A nanobody against a bacterial exonuclease domain

We started from a nanobody whose third complementarity-determining loop, CDR3, lay along a strand of its target, an exonuclease domain-containing protein from Alphaproteobacteria. Nothing here was measured: all structures were predicted, and every binding outcome was computed from them.

The target sequence, possibly one domain of the protein: MTWQKVWVTDVEGNGATPPEIVEIALLELIDLRPTGRAFHWLVKPELPIAAAVTKIHGLSDDDVADAPSIDDIAEDVVTWTDGSVIVGHNVRVELDVIGRSISGWQPSAAIDTLKLARSLRPGLSSYSLENLGAALNLTAEAERQTGLKHHSAQFDVALTALLFTALLEPLDRDARDLRARDADILFRSQESFL

The starting nanobody: QVQLVESGGGLVQAGDSLTLSCAASGRTFSIKAMGWFRQHPGKEREFVASITWIGGRTYYADSVKGRFTISRDDVKNMVYLQMNSLKPEDTAVYYCAALRVSGFTSWPNSYDYWGQGTQVTVSS

Modelled complex:
């Protein structure tokens, strides 16, 4: 499995059915370490942001009024992440939303840190990103790396990257490859149909 | 293929104001955002402020918010950093940087082009 380089990915949606992207963040890791390449976009959706969703991620229609459309940024997103390994917390959300929003976008693997955490740190009362950040004492470092103090896709992708490293770094090479493969939701789906 | 040149640095007193300028030349059509970083003696470069071309969105580090203002002149391909209420801790080399990507980043390694830097010294 060639996952030495990954893009940690997080999106927020507008609450429509199906949801449209309003925020996307990317952070590059090589060999479980940040390269220092990270990107963030606000995106203006076609349909308004539902008030219930604003209460979750803090973005309203006013926040994205002047943002680029998904079409304006699609080439940038494809350039960095198409054919790559992506990492996310509950990463099916990213696969579904980005794959629907950007034609022809296809990662080679999608490693789910939620599945990794359930496997490698069993017995927690919650596997939310926030609880795992607190339980593994990662939150302060994510704040330091981003230079920002909001709960945003940018913060969440930094925290997810720290979680991914914290879960895998203690393992030897063979164990890392096995656990990453077991948490790859594209690989597991493909194996089930063979 | 993009050159960035900072100007406007110098020695000032605490409480003073100073305006930095950054001129972009070359293939400037590829620039989608510009920003300012600073490097304190013996420290890593840190994010100060940035502005995007689409939407004119501005971003600031917490340490400068309310004191510094970033602005642009896209006709002249210029970016400005107005620094008010300067403090000794603002003493640093200030760098202009540019992105070919429309998004925001506070990470120096994400920036495609860099200027040579201009010294700002704030004495007490």
């Amino acid at each position: 499995m060639t996952w030495q380089k990954v893009w940690v990915t997080d999106v927020e949606g507008n609450g429509a059915t199906p949801p449209e992207i309003v925020e996307i963040a990317l952070l590059e890791l090589i060999d479980l370490r940040p390269t220092g390449r990270a990107f963030h976009w606000l995106v203006k959706p076609e349909l308004p942001i539902a008030a219930a969703v604003t209460k979750i991620h803090g973005l309203s229609d006013d926040d994205v009024a002047d943002a680029p459309s998904i079409d304006d940024i699609a080439e940038d997103v494809v350039t960095w992440t198409d054919g790559s390994v992506i990492v996310g917390h509950n990463v099916r959300v990213e696969l579904d939303v980005i794959g629907r929003s950007i034609s022809g976008w296809q990662p080679s693997a999608a490693i789910d840190t939620l599945k990794l955490a359930r496997s490698l740190r069993p017995g927690l009362s919650s596997y939310s990103l926030e609880n795992l950040g607190a339980a593994l004492n990662l939150t302060a470092e994510a704040e330091r790396q981003t230079g920002l103090k909001h709960h945003s896709a940018q913060f969440d992708v930094a925290l997810t990257a720290l979680l991914f490293t914290a879960l895998l770094e203690p393992l030897d090479r063979d164990a890392r490859d096995l656990r990453a493969r077991d948490a790859d939701i594209l690989f597991r789906s493909q194996e089930s149909f063979l | 293929q993009v050159q960035l040149v900072e100007s406007g640095g110098g020695l000032v007193q605490a409480g003073d104001s100073l305006t930095l300028s950054c001129a972009a030349s070359g293939r400037t059509f590829s620039i989608k955002a510009m920003g300012w970083f600073r490097q304190h003696p013996g420290k890593e470069r840190e994010f100060v402020a940035s502005i995007t071309w689409i939407g004119g969105r501005t971003y600031y580090a917490d340490s400068v918010k309310g004191r510094f203002t970033i602005s642009r002149d896209d006709v002249k391909n210029m970016v400005y950093l107005q620094m008010n209420s300067l403090k000794p801790e603002d003493t640093a080399v200030y760098y202009c940087a540019a992105l070919r990507v429309s998004g925001f980043t506070s990470w120096p390694n994400s920036y495609d082009y860099w200027g040579q830097g201009t010294q700002v010294t704030v004495s007490s």

Residues are numbered sequentially along each chain, without an antibody numbering scheme. In CDR3, the binder's F104, T105, N109 and S110 hydrogen-bonded to the target's backbone between T35 and H40, while V101, F104 and W107 supplied nonpolar packing. The binder's K32, in CDR1, formed a salt bridge with target D76, and CDR2 reached target D63 and P68. A script chose the substitutions, and each mutant was compared with the best design so far, the baseline.

We began with I54Y in CDR2, where isoleucine rested against the target's P68. With this substitution, predicted affinity held about steady. The tyrosine lay against the same proline, so the larger ring apparently fitted without adding anything useful. The baseline was unchanged.

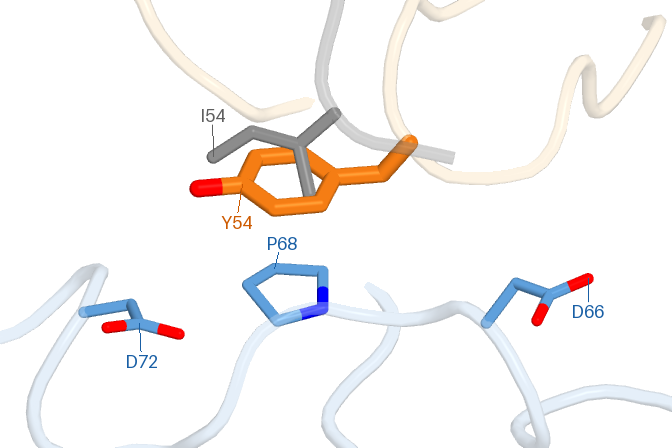
I54Y near target D66, P68 and D72, with the old side chain gray, the new one orange and target residues blue. These views use one predicted model apiece and draw its polar contacts as dashes; the discussion ignores those that don't recur across predictions.

Next came F104Y/S110T in CDR3. F104 paired backbone to backbone with target H40 and packed against L148 and Q154, while S110 hydrogen-bonded to the backbone of target G36 and A38 and touched F39. Versus the baseline, this mutant was probably the weaker binder, and it was dropped. The model could not place it reliably. Either the added hydroxyl or the added methyl may have crowded the interface.

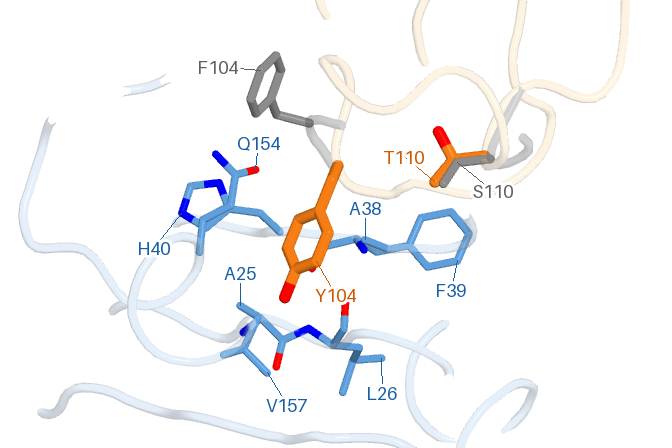
F104Y/S110T overlaid on the earlier pose, near target A38, F39, H40 and Q154.

S110R changed that serine alone, putting a long, charged side chain beside the target's G36, A38 and F39. Per the model, it probably impaired recognition, and we did not keep it. No dependable pose emerged. A small hydroxyl can sit very close to a backbone, and arginine likely could not occupy the same space.

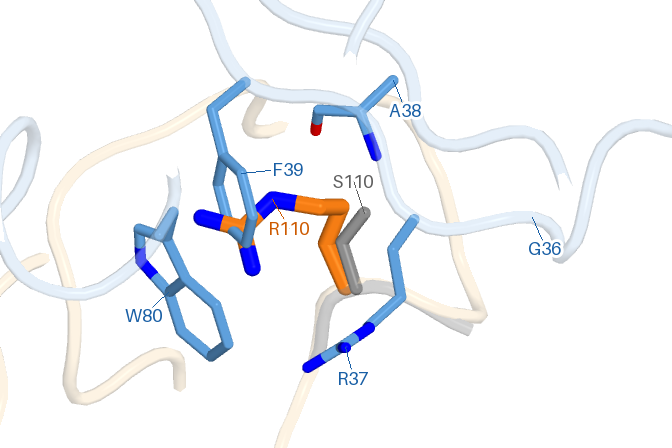
S110R overlaid on the earlier pose, beside target G36 to F39 and W80.

R57K/N109Q altered two loops. R57 in CDR2 hydrogen-bonded to the backbone of target D63, and N109 in CDR3 bonded to the backbone of target T35 and lay against G36. The pair was predicted to be unfavorable and was set aside, with no clear binding mode. Both substitutions preserve general chemistry but change reach, which matters for hydrogen bonds, though we could not tell which was responsible.

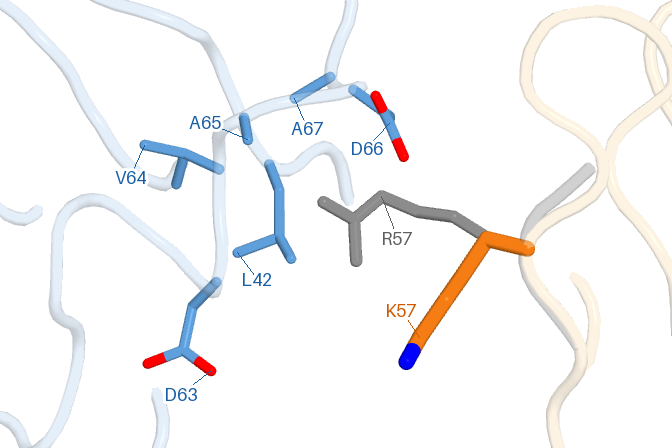
R57K overlaid on the earlier pose, near target L42 and D63 to A67.

G103L/S110A paired a change at CDR3's G103, which only grazed target H40 and W41, with removal of the S110 hydroxyl beside target G36 and A38. Predicted affinity weakened, and the baseline stood. The mutant's placement was uncertain. Added bulk at 103, lost hydrogen bonding at 110, or both could account for that.

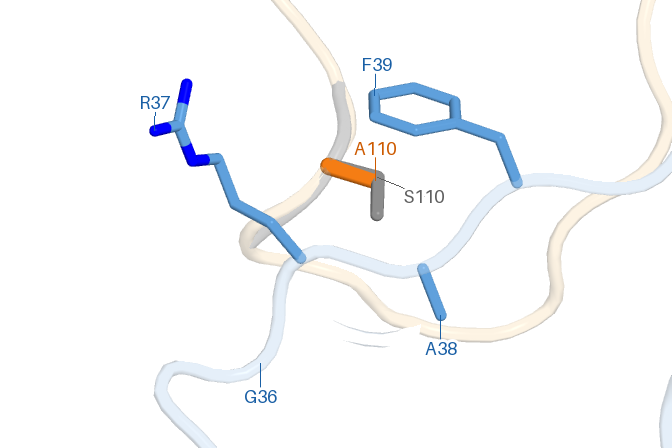
S110A overlaid on the earlier pose, beside target G36 to F39.

L99A shortened a CDR3 leucine that just brushed the target's F39. With alanine there, affinity was expected to rise, and this mutant became the baseline. A99 made no consistent target contact, although the binder's R57 now packed against target A67. The contacts do not really explain the gain; perhaps the smaller residue let the loops settle differently.

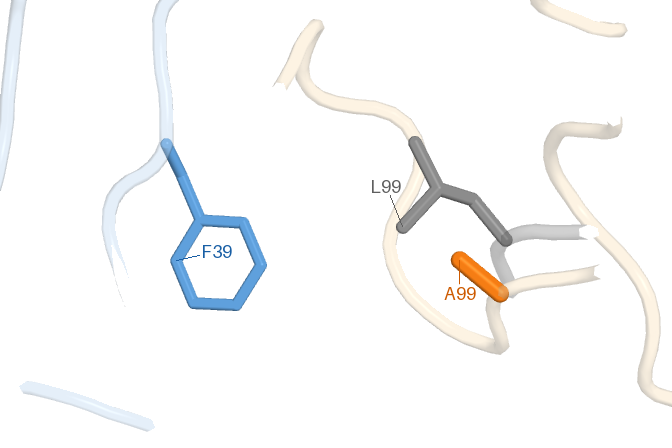
L99A beside target F39.

On that background came W107T/S110M. The CDR3 tryptophan spread across target L27, P34, G36 and A38, and the serine held the backbone of G36 and A38. Versus the baseline, this was probably a much weaker binder, and it was discarded. The model found no convincing pose. Threonine cannot cover the area of an indole ring, and methionine lacks serine's hydroxyl, so either could have contributed.

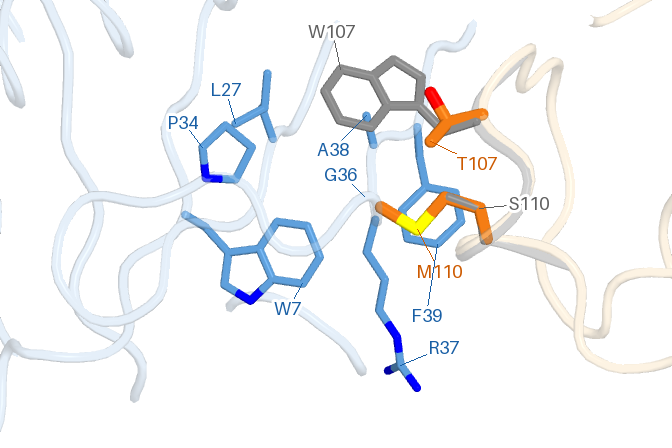
W107T/S110M overlaid on the earlier pose, near target L27, P34 and G36 to F39.

G55P replaced a CDR2 glycine at the fringe of the target's D66. Per the model, it probably impaired recognition severely, so glycine stayed. No reliable complex was obtained. Such a faint contact hardly explains the loss; more likely, proline's ring ruled out a backbone shape that the loop needed.

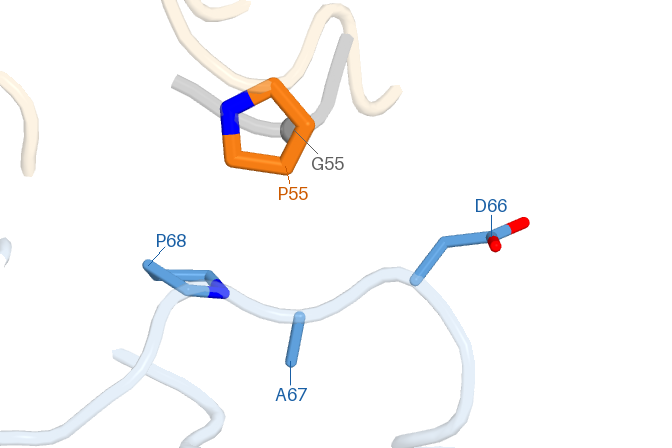
G55P near target D66, A67 and P68.

G103L was then tried alone, at the glycine skimming target H40 and W41. It was computed to be strongly unfavorable and was not retained. The pose was again unresolved. Leucine was evidently harmful without help from S110A, perhaps because its branched, nonpolar side chain crowded the target strand while offering it no hydrogen bond.

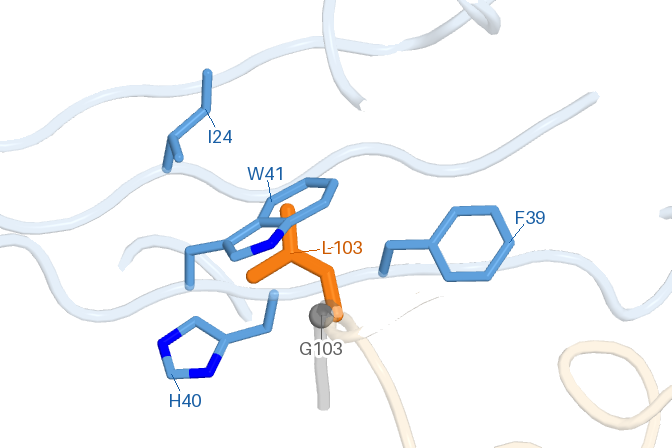
G103L overlaid on the earlier pose, near target I24, F39, H40 and W41.

R57W returned to CDR2. In this baseline, the arginine packed against target L42 and A67, bonded to the backbone of D63 and formed a salt bridge with D66. Tryptophan weakened predicted affinity, and the baseline held. The model gave no trustworthy placement. A broad, rigid ring may have fitted poorly where a flexible chain had lain.

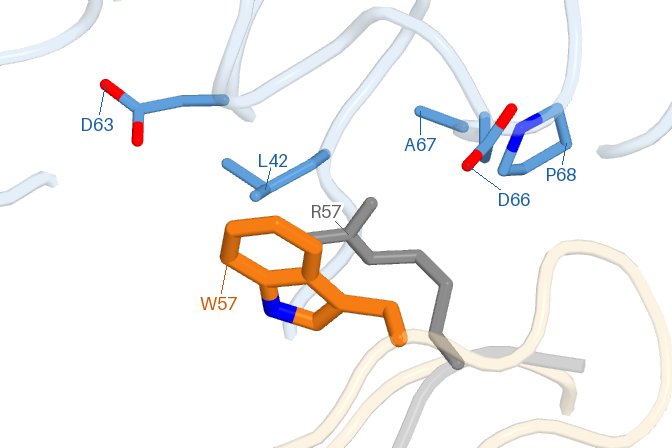
R57W among target L42, D63, D66, A67 and P68.

T105R changed a CDR3 threonine that hydrogen-bonded to the backbone of target A38 and leaned on F39. With arginine there, affinity was expected to fall sharply, so threonine remained. The mutant had no well-defined pose. This position lay tight against the strand, probably leaving little room for a long side chain.

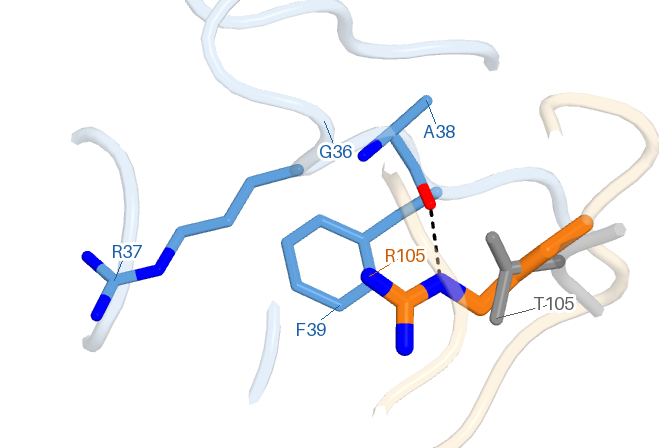
T105R beside target G36 to F39.

R57M offered another replacement for the arginine contacting target L42, D63, D66 and A67. Versus the baseline, this mutant was probably the stronger binder, and it was carried forward alongside L99A. Methionine packed against target D66 and A67, without the salt bridge or hydrogen bond. Positive charge was thus dispensable in this pose. Taken with tryptophan, this suggested that a slender, flexible chain suited the site.

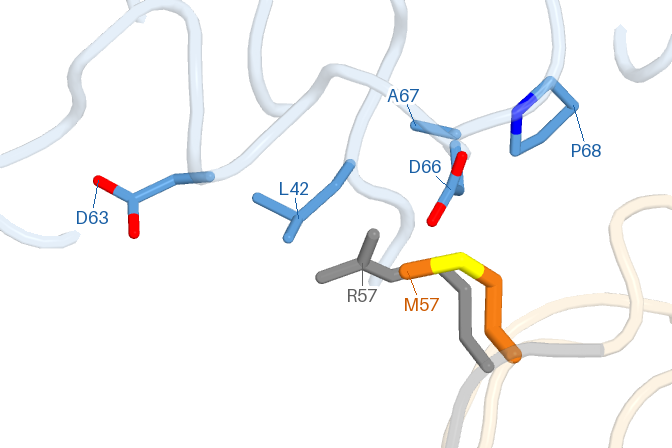
R57M among target L42, D63, D66, A67 and P68.

S110P put a ring in place of the CDR3 serine that bonded to target G36 and A38 and touched F39. Per the model, recognition probably suffered greatly, and serine was kept. Proline packed against target R37 and F39, but the backbone hydrogen bonds were gone. It has neither a hydroxyl nor a backbone NH to donate, and packing apparently could not compensate.

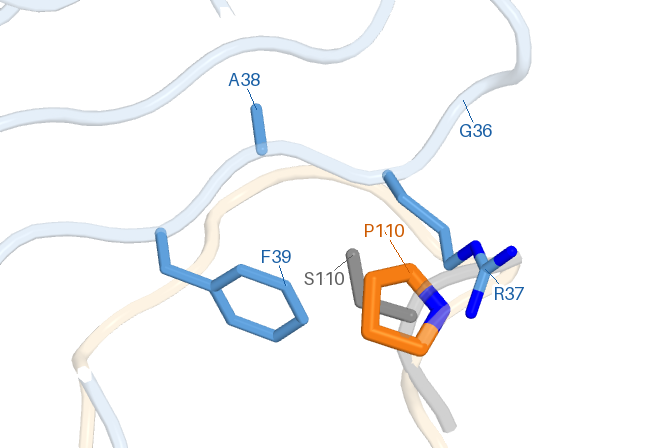
S110P beside target G36 to F39.

I54Y/G103D combined a change at CDR2's isoleucine, now resting on target P68 and D72, with one at CDR3's glycine, which lightly touched target H40, W41 and D76. The combination was predicted to be highly unfavorable and was dropped. It could not be positioned with confidence. Tyrosine had been neutral earlier, and an aspartate near target D76 might be repelled, but the background had changed and neither substitution was isolated here.

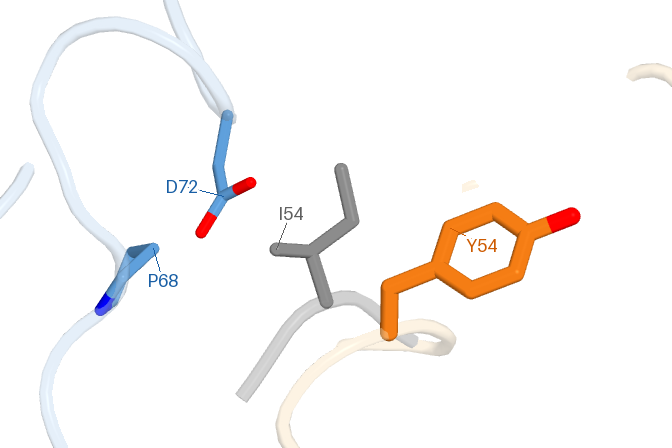
I54Y overlaid on the earlier pose, near target P68 and D72.

S110L placed a branched hydrocarbon at the serine facing target G36, A38 and F39. Predicted affinity weakened greatly, leaving the baseline in place. No credible pose was found. As with arginine and proline, the likely problem was the loss of a small hydrogen-bond donor that fitted against the target's backbone.

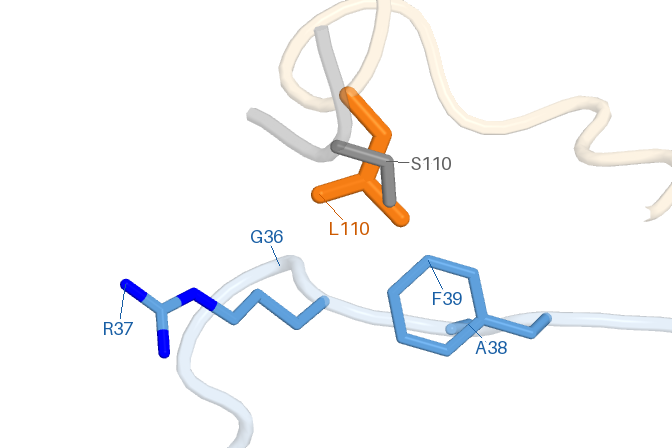
S110L beside target G36 to F39.

M57R/G103D restored arginine where CDR2's methionine packed against target D66 and A67, and put aspartate at the CDR3 glycine near target H40, W41 and D76. With both, affinity was expected to rise, and this mutant became the baseline. The pose shifted. D103 paired backbone to backbone with target H40, made a further hydrogen bond to it, bonded to the backbone of L42 and packed against H40 and W41. R57 touched target L42 and formed a salt bridge with D63. The binder's framework residue D62 gained a backbone bond with target G147 and a salt bridge with K149. Meanwhile, binder I54 left target P68 and D72, and binder V101 left target W80.

This mutant differed from the earlier L99A baseline only by G103D, so the aspartate appeared helpful when arginine occupied 57, probably by bonding to the strand as leucine could not. Its poor predicted showing alongside Y54 and M57 suggested that the benefit depended on CDR2.

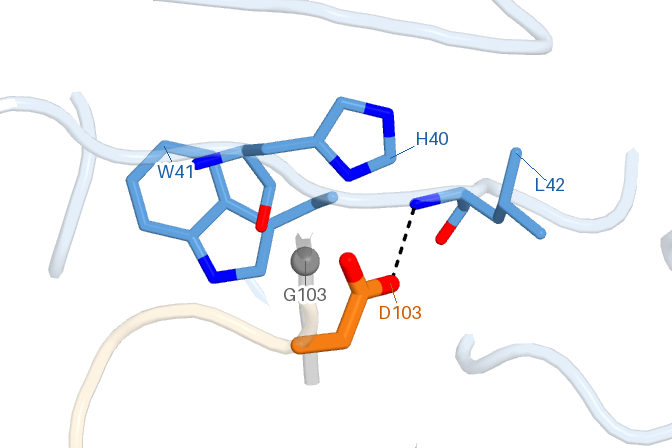
G103D beside target H40, W41 and L42, with the old binder overlaid on the new pose.

W107Q replaced the CDR3 tryptophan, which now contacted target L27, P34, G36, A38, Q145, T146 and Q154. Versus the baseline, this was probably a far weaker binder, and it was not kept. Its placement was unreliable. A narrow, polar glutamine presumably could not fill the space that the broad ring had occupied between the target's strands and helices.

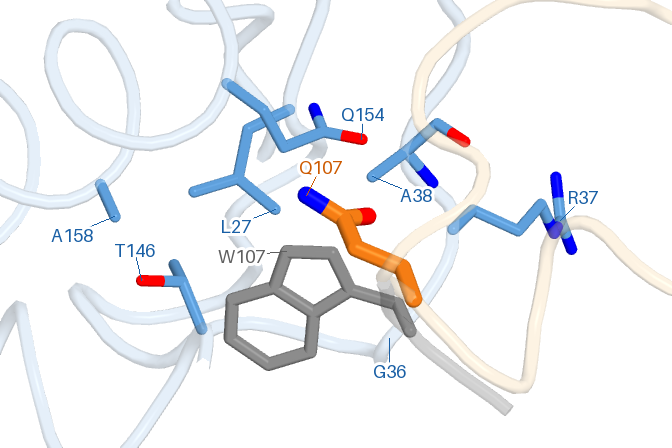
W107Q overlaid on the earlier pose, near target L27, G36, A38, T146 and Q154.

S106L changed the neighboring CDR3 serine, which touched target T146 and hydrogen-bonded to its backbone. Per the model, recognition was probably much impaired, so the baseline stayed. The model settled on no clear arrangement. Leucine removed a hydroxyl and added bulk, and either could have disturbed this close contact.

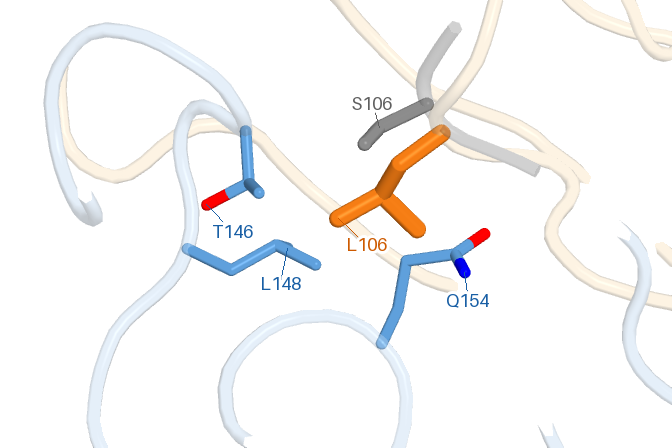
S106L overlaid on the earlier pose, near target T146, L148 and Q154.

The best design overall came from the M57R/G103D mutant and, with arginine restored, differed from the start only by L99A/G103D. It was predicted to bind far better than the starting nanobody, although confidence in its interface was only moderate.

The final sequence: QVQLVESGGGLVQAGDSLTLSCAASGRTFSIKAMGWFRQHPGKEREFVASITWIGGRTYYADSVKGRFTISRDDVKNMVYLQMNSLKPEDTAVYYCAAARVSDFTSWPNSYDYWGQGTQVTVSS

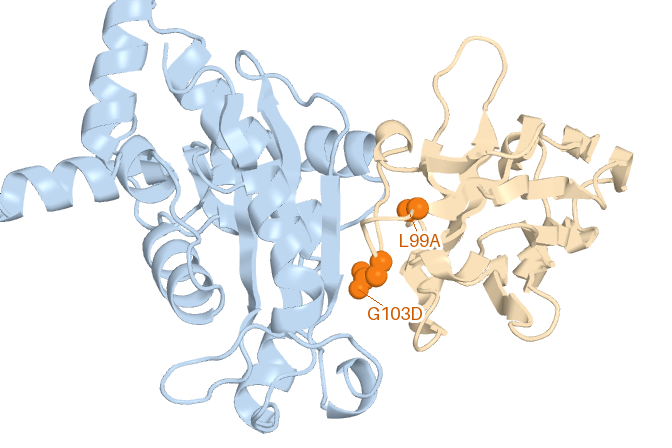
The final complex, with the target pale blue, the binder pale orange and side chains that differ from the start as orange spheres.

The predictions favored a binder whose CDR3 followed the target's backbone from T35 to L42 with compact, polar side chains: D103, T105, N109 and S110, with S106 holding target T146. Large aromatics supplied the packing, W107 against the patch around target L27 and P34, and F104 against target H40, L148 and Q154. Around them, binder K32, R57 and D62 formed salt bridges with target D76, D63 and K149, respectively.

The predictions also favored alanine over leucine at binder position 99, glycine over proline at 55, and a flexible chain at 57, where arginine was the partner that accompanied a beneficial D103. They argued against tryptophan at 57, leucine at 103, smaller residues at 107, and bulky or proline replacements for the small hydroxyl-bearing residues that met the target's backbone.